# Nanobody mutations at the interface with an OsmC family peroxiredoxin

The target is an OsmC family peroxiredoxin from Mycetocola reblochoni.

Target sequence: MPVTSEATARWSGTLTGGDGEVALASTPGLTLPVTWASRSEGTGQTSTPEELLGAAHAACFSMAFAKVLGDEGTPPETIQATAAVTFSQGTGITGSHLLVSATVPGLTSERFAELAEQAKQNCPVSVALAGVTVTLEASLA

Starting nanobody, numbered sequentially along the chain: QVQLVESGGGLVQAGGSLRLSCAASGFDFRLYSMAWYRQAPGKEREWVAAISAVFGTTKYADSVKGRFTISRDNAKNTVYLQMNSLKPEDTAVYYCYVNAFEEYWGQGTQVTVSA

This is the structural model for those sequences.
């Protein structure tokens, strides 16, 4: 049975003079402000569609990596992932770079790198981003 | 545990320069954006500058743009704030900040700019 998750955005005003909010159906009371200035010029006070996509990518990668590490018999103690999603006005979303640190007892650095790459390839958000450059830098802590 | 320790503050004449450092520990520094805030006496703490984790992209408050430069050294787990052309209104306690699923602040370092 498929699972559907919902998010809602509300925008007021013009693109450059207005602002918006994003809400997640599962998380009552949480709203995330968004503005065009943050998206296009990088002002530091609101979220962006790219930050939200980065959150999704980082979460998805972490789940995929936990599965891959568990299947290897070397489950992780921790996985931390940051996804930097790049927006270029006029072009669109051009990339998502995953920067990852994990504590995995008993795993060699070489095998760690192989499994992290598998997780990147297997992650459903990476698959959904097939038209975008997805890169990975992973460290065994 | 997460620790942020600022240093490099002091007394300087207007037009002078100072370089602040923030040594970070207890978390994987390279994965998180870092920021500087400041608080002048009787005022609210205000954002000054930020630097992103992945590409080192920098942002600045309008009041410091062109005069201050934030940078980071991931090998040393340290973030810096180079402050040039200092003005008396830059007088404040400067705080290092990270959001690593909780907000963490350093103890602060005093910067005093005399006329």
């Amino acid at each position: 049975m498929p699972v559907t998750s919902e998010a809602t955005a509300r925008w007021s005003g013009t693109l450059t003079g207005g602002d918006g909010e994003v809400a997640l159906a599962s998380t009552p009371g949480l709203t995330l402000p968004v503005t065009w200035a943050s998206r296009s010029e990088g002002t530091g006070q609101t979220s962006t569609p790219e930050e939200l996509l980065g959150a999704a990518h980082a979460a998805c990668f972490s789940m995929a990596f936990a599965k891959v590490l568990g299947d290897e018999g070397t489950p992780p103690e921790t996985i931390q992932a940051t996804a930097a999603v790049t927006f270029s006005q006029g072009t669109g979303i051009t990339g998502s770079h995953l920067l990852v640190s994990a504590t995995v007892p008993g795993l060699t650095s070489e095998r760690f790198a192989e499994l992290a790459e598998q997780a990147k390839q297997n992650c459903p958000v990476s698959v959904a981003l097939a038209g975008v450059t997805v890169t990975l830098e992973a460290s065994l802590a | 545990q997460v620790q942020l320790v600022e240093s490099g503050g002091g007394l300087v004449q207007a037009g002078g320069s100072l370089r602040l450092s923030c040594a970070a520990s207890g978390f994987d520094f390279r994965l998180y954006s870092m920021a500087w805030y400041r608080q002048a006496p009787g005022k609210e703490r205000e954002w000054v500058a930020a630097i992103s984790a992945v590409f080192g992209t920098t942002k600045y408050a309008d009041s410091v743009k062109g005069r201050f430069t934030i940078s980071r050294d991931n090998a040393k787990n340290t973030v810096y704030l180079q402050m040039n052309s200092l003005k008396p209104e830059d007088t404040a306690v400067y705080y290092c900040y990270v959001n690593a699923f909780e907000e963490y602040w350093g103890q602060g370092t005093q910067v005093t700019v005399s006329a």

Nothing here has been measured in the laboratory: all structures and effects on binding are computed predictions.

## CDR1 and CDR2 against the target strands

Variant 1 combines L31F in CDR1 with F55L in CDR2. Binder L31 lies against target Q80, L99 and S101 and makes a backbone hydrogen bond to T82, while binder F55 rests on target A84. The variant ranks worse than the starting design. F31 adds contacts with target A81 and V100, and L55 still reaches A84, but binder D28 and R30 lose their hydrogen bonds to target S101 and S139. The larger ring at 31 may displace its CDR1 neighbors.

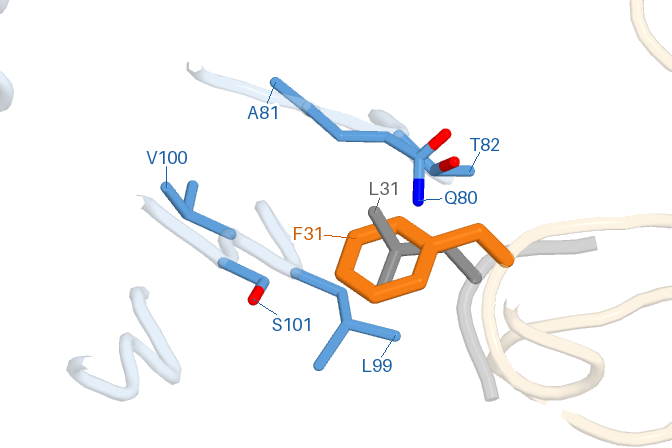
L31F is shown with the old side chain in gray, the new one in orange, and target Q80, A81, T82, L99, V100 and S101 in blue. Throughout, dashed lines are the polar contacts of just the one model drawn; the description keeps to bonds found in a majority of the models.

Variant 2 carries Y32F in CDR1 and A100D in CDR3. Binder Y32 hydrogen-bonds to target Q80, whereas binder A100 has no stable partner. The calculation strongly disfavors the pair and cannot place the nanobody reliably. Removing the hydroxyl or adding a charge could be responsible, but there are no dependable contacts to interpret.

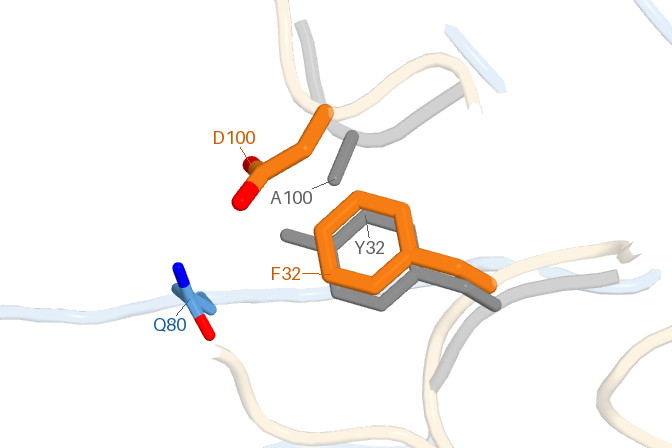
Y32F and A100D are shown with target Q80.

Variant 3 makes two CDR2 mutations, S52K and F55Y. S52 has no consistent contact with the target, and F55 lies on target A84. The modelled interface improves, and this variant becomes the parent sequence. Y55 keeps the A84 contact, K52 finds no lasting partner, and binder K59 stops touching target G42. These contacts do not explain the gain.

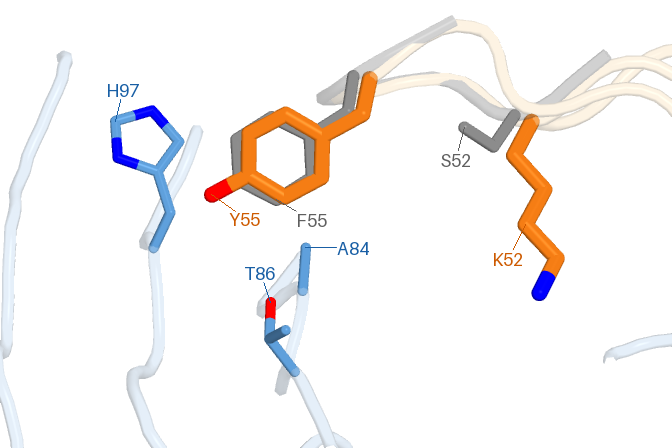
F55Y and S52K are shown with target A84, T86 and H97.

Variant 4 introduces L31I and A100T, changing the leucine that meets target Q80, L99 and S101 and a CDR3 alanine without steady contacts. Predicted affinity is lower. I31 keeps the same partners, including the backbone bond to target T82, and T100 remains unengaged. Isoleucine branches closer to the backbone than leucine and may fit this strand surface less well.

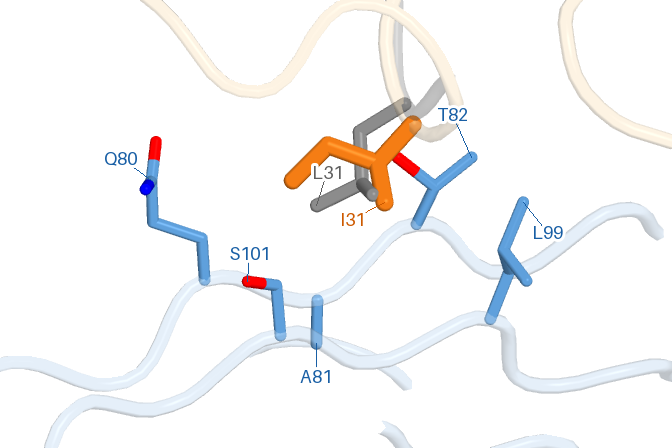
L31I is shown against target Q80, A81, T82, L99 and S101.

Variant 5 pairs R30H with Y55W. In the parent sequence, R30 of CDR1 hydrogen-bonds to target S139 and Y55 contacts target A84. This variant ranks far worse. The nanobody shifts, leaving H30 only grazing target L99, S101 and S139, with W55 against target H97. Histidine probably lacks the reach for the S139 bond, and the bulky indole may also contribute to the shift.

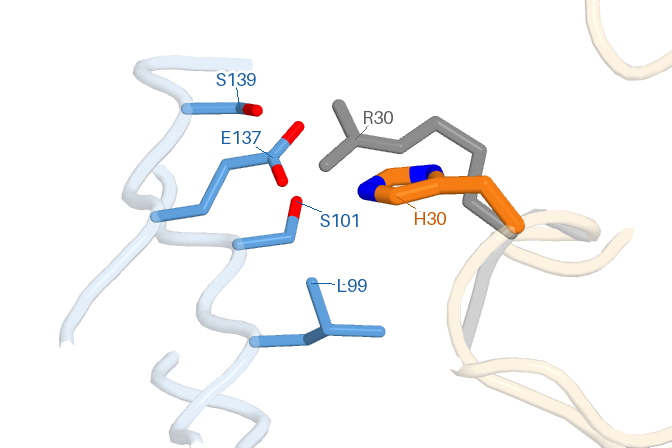
R30H is shown with target L99, S101, E137 and S139.

In variant 6, Y32N replaces the tyrosine bonded to target Q80, and E103R reverses a CDR3 charge that has no stable target contact. The combination is predicted to be harmful. N32 scarcely reaches Q80 and R103 gains no partner, although binder L31 and Y55 pick up target V100 and H97, respectively. The cost could come from either the lost bond or the altered charge.

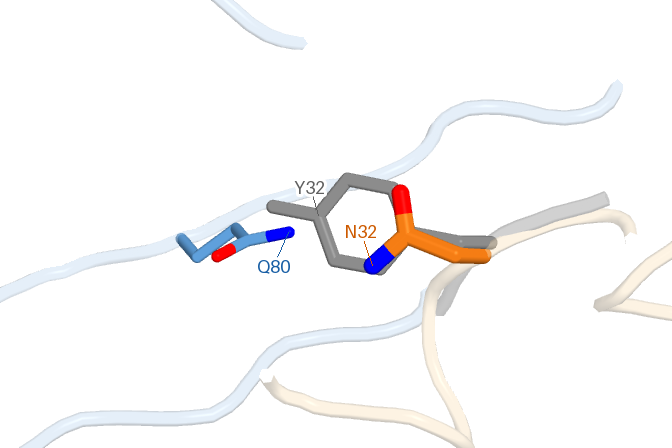
Y32N is shown beside target Q80.

Variant 7 combines Y32F with V54I. Y32 bonds to target Q80, and V54 in CDR2 sits against target A84, H97 and L99. The modelled interface deteriorates. Without the hydroxyl, F32 only brushes Q80. I54 extends to target T82, while binder L31 loses target S101, so extra bulk at 54 may disturb the seating of CDR1.

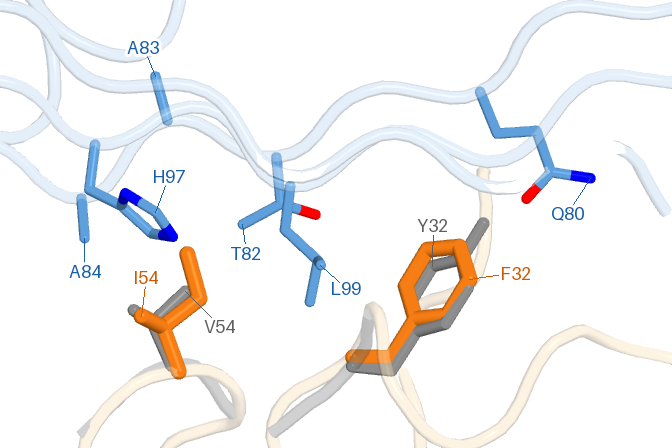
V54I and Y32F are shown with target Q80, T82, A84, H97 and L99.

Variant 8 applies D28Q and R30A to the CDR1 residues that hydrogen-bond to target S101 and S139, respectively. It ranks worse than the parent sequence. Q28 preserves the S101 bond and adds contact with target Q80, but A30 merely skims target L99. Binder Y55 moves from target A84 to H97, and binder K59 loses a bond to the backbone of target G44. Loss of the long arginine is a plausible cause, in line with variant 5.

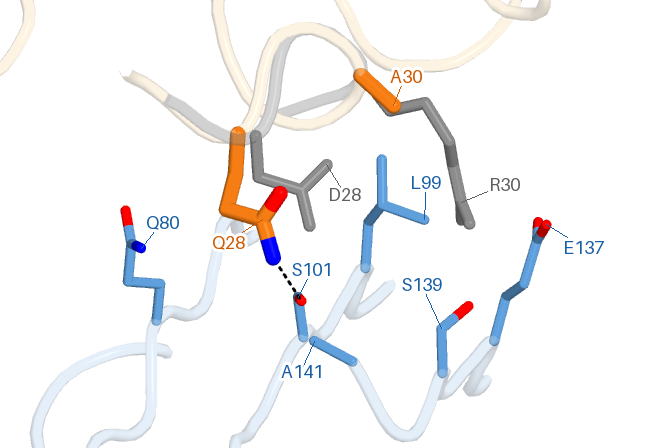
D28Q and R30A are shown with target Q80, L99, S101, E137 and S139.

Variant 9 brings together V54I, at the valine facing target A84, H97 and L99, and A100T, at the unengaged CDR3 alanine. It is disfavored by the calculation. I54 again adds target T82, and T100 makes no steady contact. Room at 54 may be limited, although A100T also appears in variant 4 and could carry its own penalty.

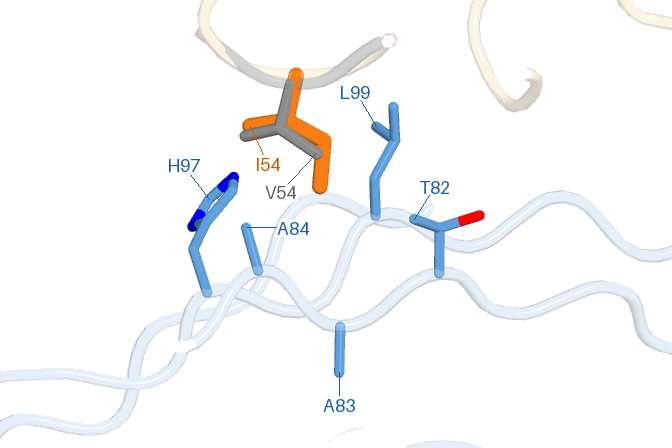
V54I is shown against target T82, A83, A84, H97 and L99.

## The strand face and the target segment from E41 to Q45

Variant 10 contains L31V and the reversion Y55F. L31 covers target Q80, L99 and S101, and Y55 meets target A84. Predicted affinity is much lower. V31 keeps the backbone bond to target T82 and touches L99 and V100, but gives up Q80 and S101, while F55 moves to target H97. Binder W47 loses target Q45, and the K59 bond switches from the backbone of target G44 to that of G42. A shorter side chain at 31 may alter how the whole nanobody sits, though the missing hydroxyl at 55 could also matter.

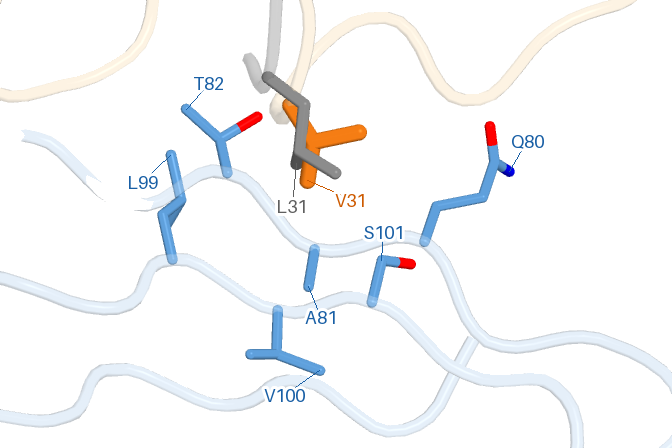
L31V is shown with target Q80, T82, L99, V100 and S101.

Variant 11 joins D28S to L31I. Both original residues meet target S101, D28 through a hydrogen bond and L31 through packing that extends to target Q80 and L99. The modelled interface deteriorates sharply. S28 retains the bond, but I31 loses S101. Binder Y55 also leaves target A84, and K59 no longer bonds to target G44. The result fits a preference for leucine at 31, without excluding a cost from serine.

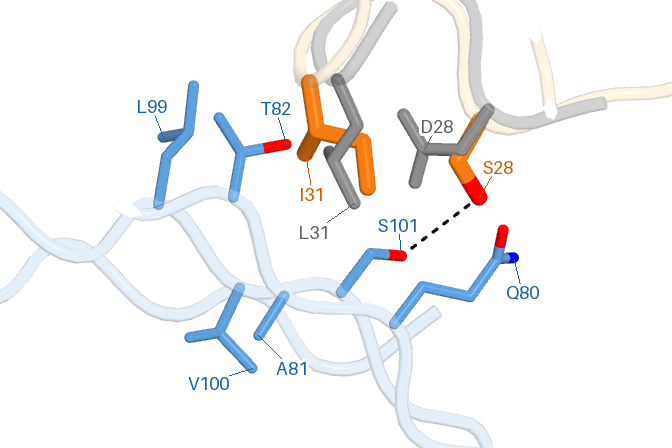
L31I and D28S are shown with target Q80, T82, L99, V100 and S101.

Variant 12 carries D28I in CDR1 and K59H in CDR2, replacing residues that hydrogen-bond to target S101 and the backbone of target G44. The pair is predicted to be helpful, and both mutations enter the parent sequence. I28 lies against S101, which binder L31 no longer touches. H59 bonds to the backbone of target E41, a helix residue, and rests on G42, while framework W47 gains target T43. The compact imidazole may suit this helix and loop better than a flexible lysine, but its contribution cannot be separated from that of I28.

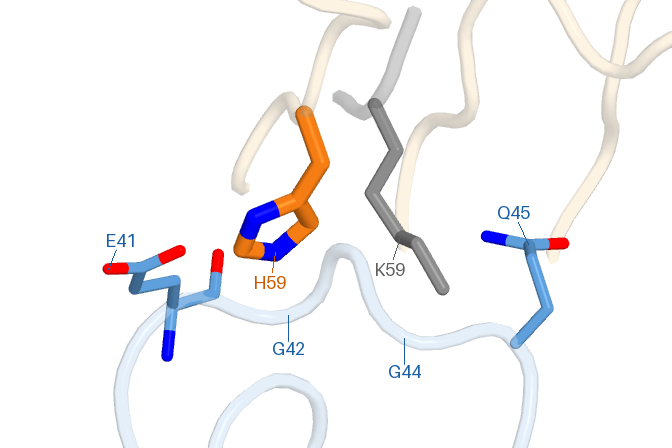
K59H is shown with target E41, G42, G44 and Q45.

## Around target H97 and L99

Variant 13 makes the mutations L31V and V54T. L31 now contacts target Q80 and L99, and V54 contacts target A84, H97 and L99. The variant ranks worse. V31 loses Q80, whereas T54 keeps all of valine's partners. Binder I28 slides from target S101 to Q80 and binder R30 gains a salt bridge with target E137, but the H59 bond to target E41 and the W47 contact with target T43 disappear. As in variant 10, valine at 31 may unsettle distant contacts, and threonine adds a polar group beside target L99.

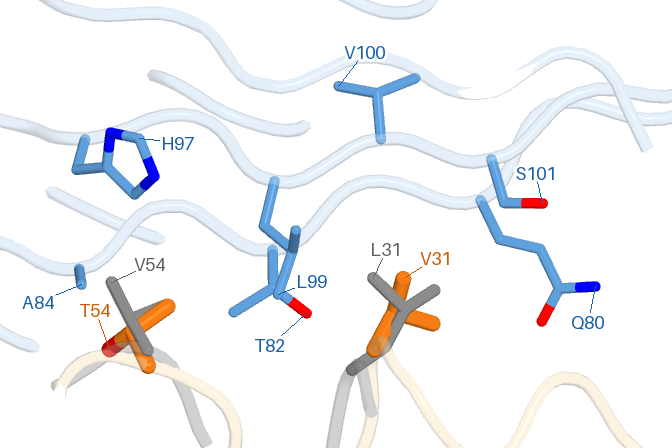
L31V and V54T are shown with target Q80, T82, A84, H97 and L99.

Variant 14 shortens two side chains through Y32N and V54A. Y32 bonds to target Q80, and V54 lies on target A84, H97 and L99. The calculation favors this variant, which becomes the parent sequence. Both new residues make only glancing contact with those partners, yet binder I28 gains target Q80, L31 gains target V100, and framework Y37 forms a hydrogen bond with target Q45. Less bulk may let the surrounding residues settle closer. Since Y32N also occurs in the disfavored variant 6, the accompanying mutations appear to matter.

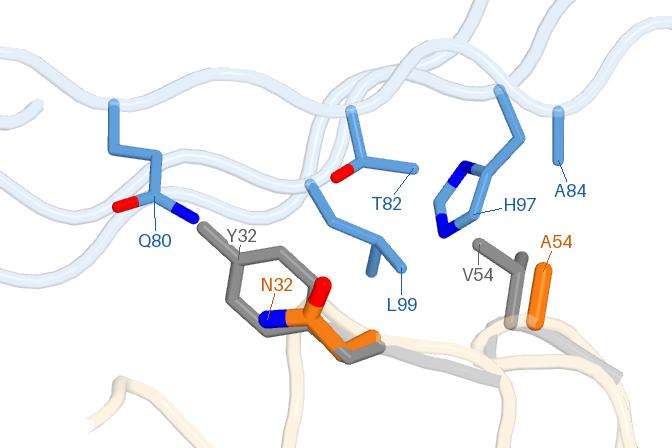
V54A and Y32N are shown with target Q80, T82, A84, H97 and L99.

Variant 15 combines A54L with Y55V. A54 only skims target A84, H97 and L99, and Y55 now rests on H97. The variant ranks far worse, and no reliable binding arrangement emerges. Leucine may overfill the space at 54, while valine removes the aromatic surface offered to H97.

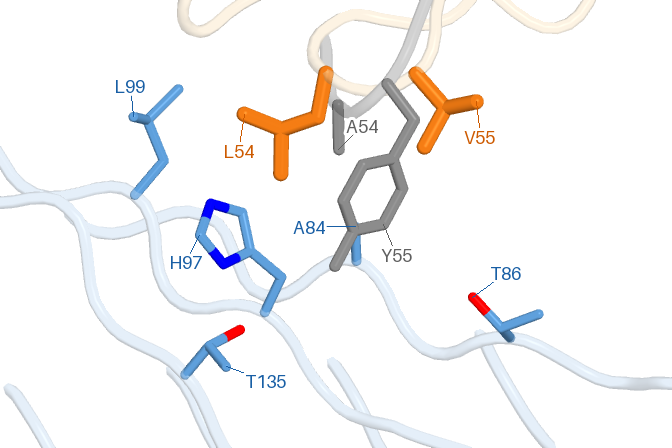
A54L and Y55V are shown with target A84, T86, H97, L99 and T135.

Variant 16 changes adjacent CDR2 alanines with A53F and A54N. A53 lightly touches target L99, as A54 does A84, H97 and L99. The pair is predicted to be very harmful. The nanobody's placement is too uncertain to assign contacts, but larger side chains may hold this loop away from the target strands.

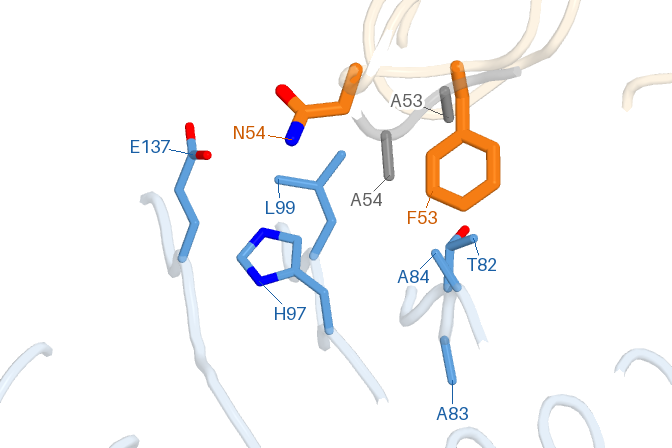
A53F and A54N are shown with target T82, A84, H97, L99 and E137.

Variant 17 introduces R30P and L31I. R30 hydrogen-bonds to target S139 and the backbone of V100, while L31 spans target Q80, L99, V100 and S101. Predicted affinity is far lower. P30 makes neither bond and just brushes L99, and I31 loses V100 and S101. Binder Y37 releases target Q45, and the H59 bond moves from the backbone of target E41 to that of G42. Proline cannot donate arginine's hydrogen bonds and may distort CDR1, perhaps compounding a poorer fit of isoleucine.

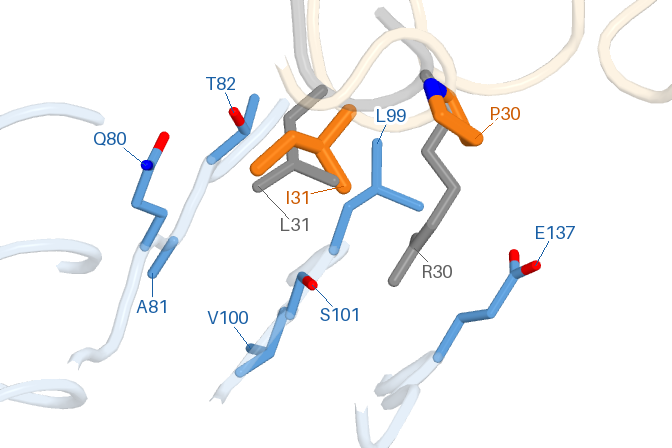
L31I and R30P are shown with target Q80, T82, L99, V100, S101 and E137.

## The interface as a whole

The best design is variant 14, which carries D28I, Y32N, S52K, V54A, F55Y and K59H. It ranks far better than the starting nanobody, and its interface is predicted with confidence.

Final sequence: QVQLVESGGGLVQAGGSLRLSCAASGFIFRLNSMAWYRQAPGKEREWVAAIKAAYGTTHYADSVKGRFTISRDNAKNTVYLQMNSLKPEDTAVYYCYVNAFEEYWGQGTQVTVSA

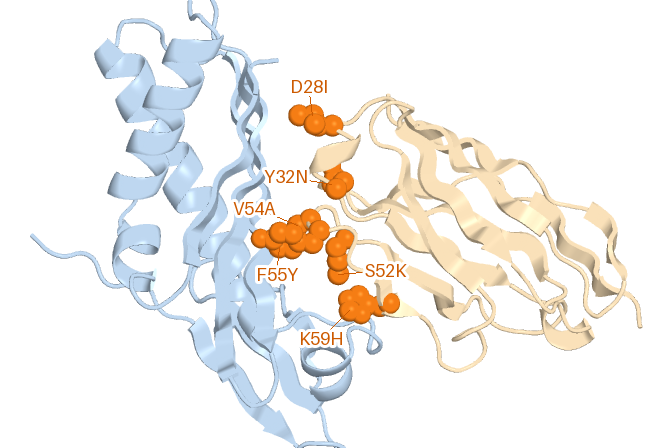
The final complex is shown with the target in pale blue, the binder in pale orange, and side chains that differ from the start as orange spheres.

Because the mutations come in pairs, preferences at single positions are inferences. On the target strands, the predictions favor leucine at binder position 31, covering target Q80, L99, V100 and S101 with a backbone bond to T82. They also favor a long hydrogen-bond donor at 30, where arginine reaches target S139 and the V100 backbone. Position 28 need not be polar, since isoleucine can pack against target Q80 and S101.

In CDR2, the predictions favor small residues at 53 and 54, tyrosine at 55 against target H97, and histidine at 59 against target E41 and G42. The framework aromatics complete the interface, with Y37 bonding to target Q45 and W47 lying on target T43 and Q45.

The calculations argue against phenylalanine or β-branched residues at 31, replacement of R30, added bulk at 53 and 54, and aliphatic residues or tryptophan at 55. Extra contacts at a mutated residue are a poor guide on their own: the variants with F31 or I54 gain them and rank worse, whereas the variant with N32 and A54 gives some up and ranks better as other binder residues engage the target.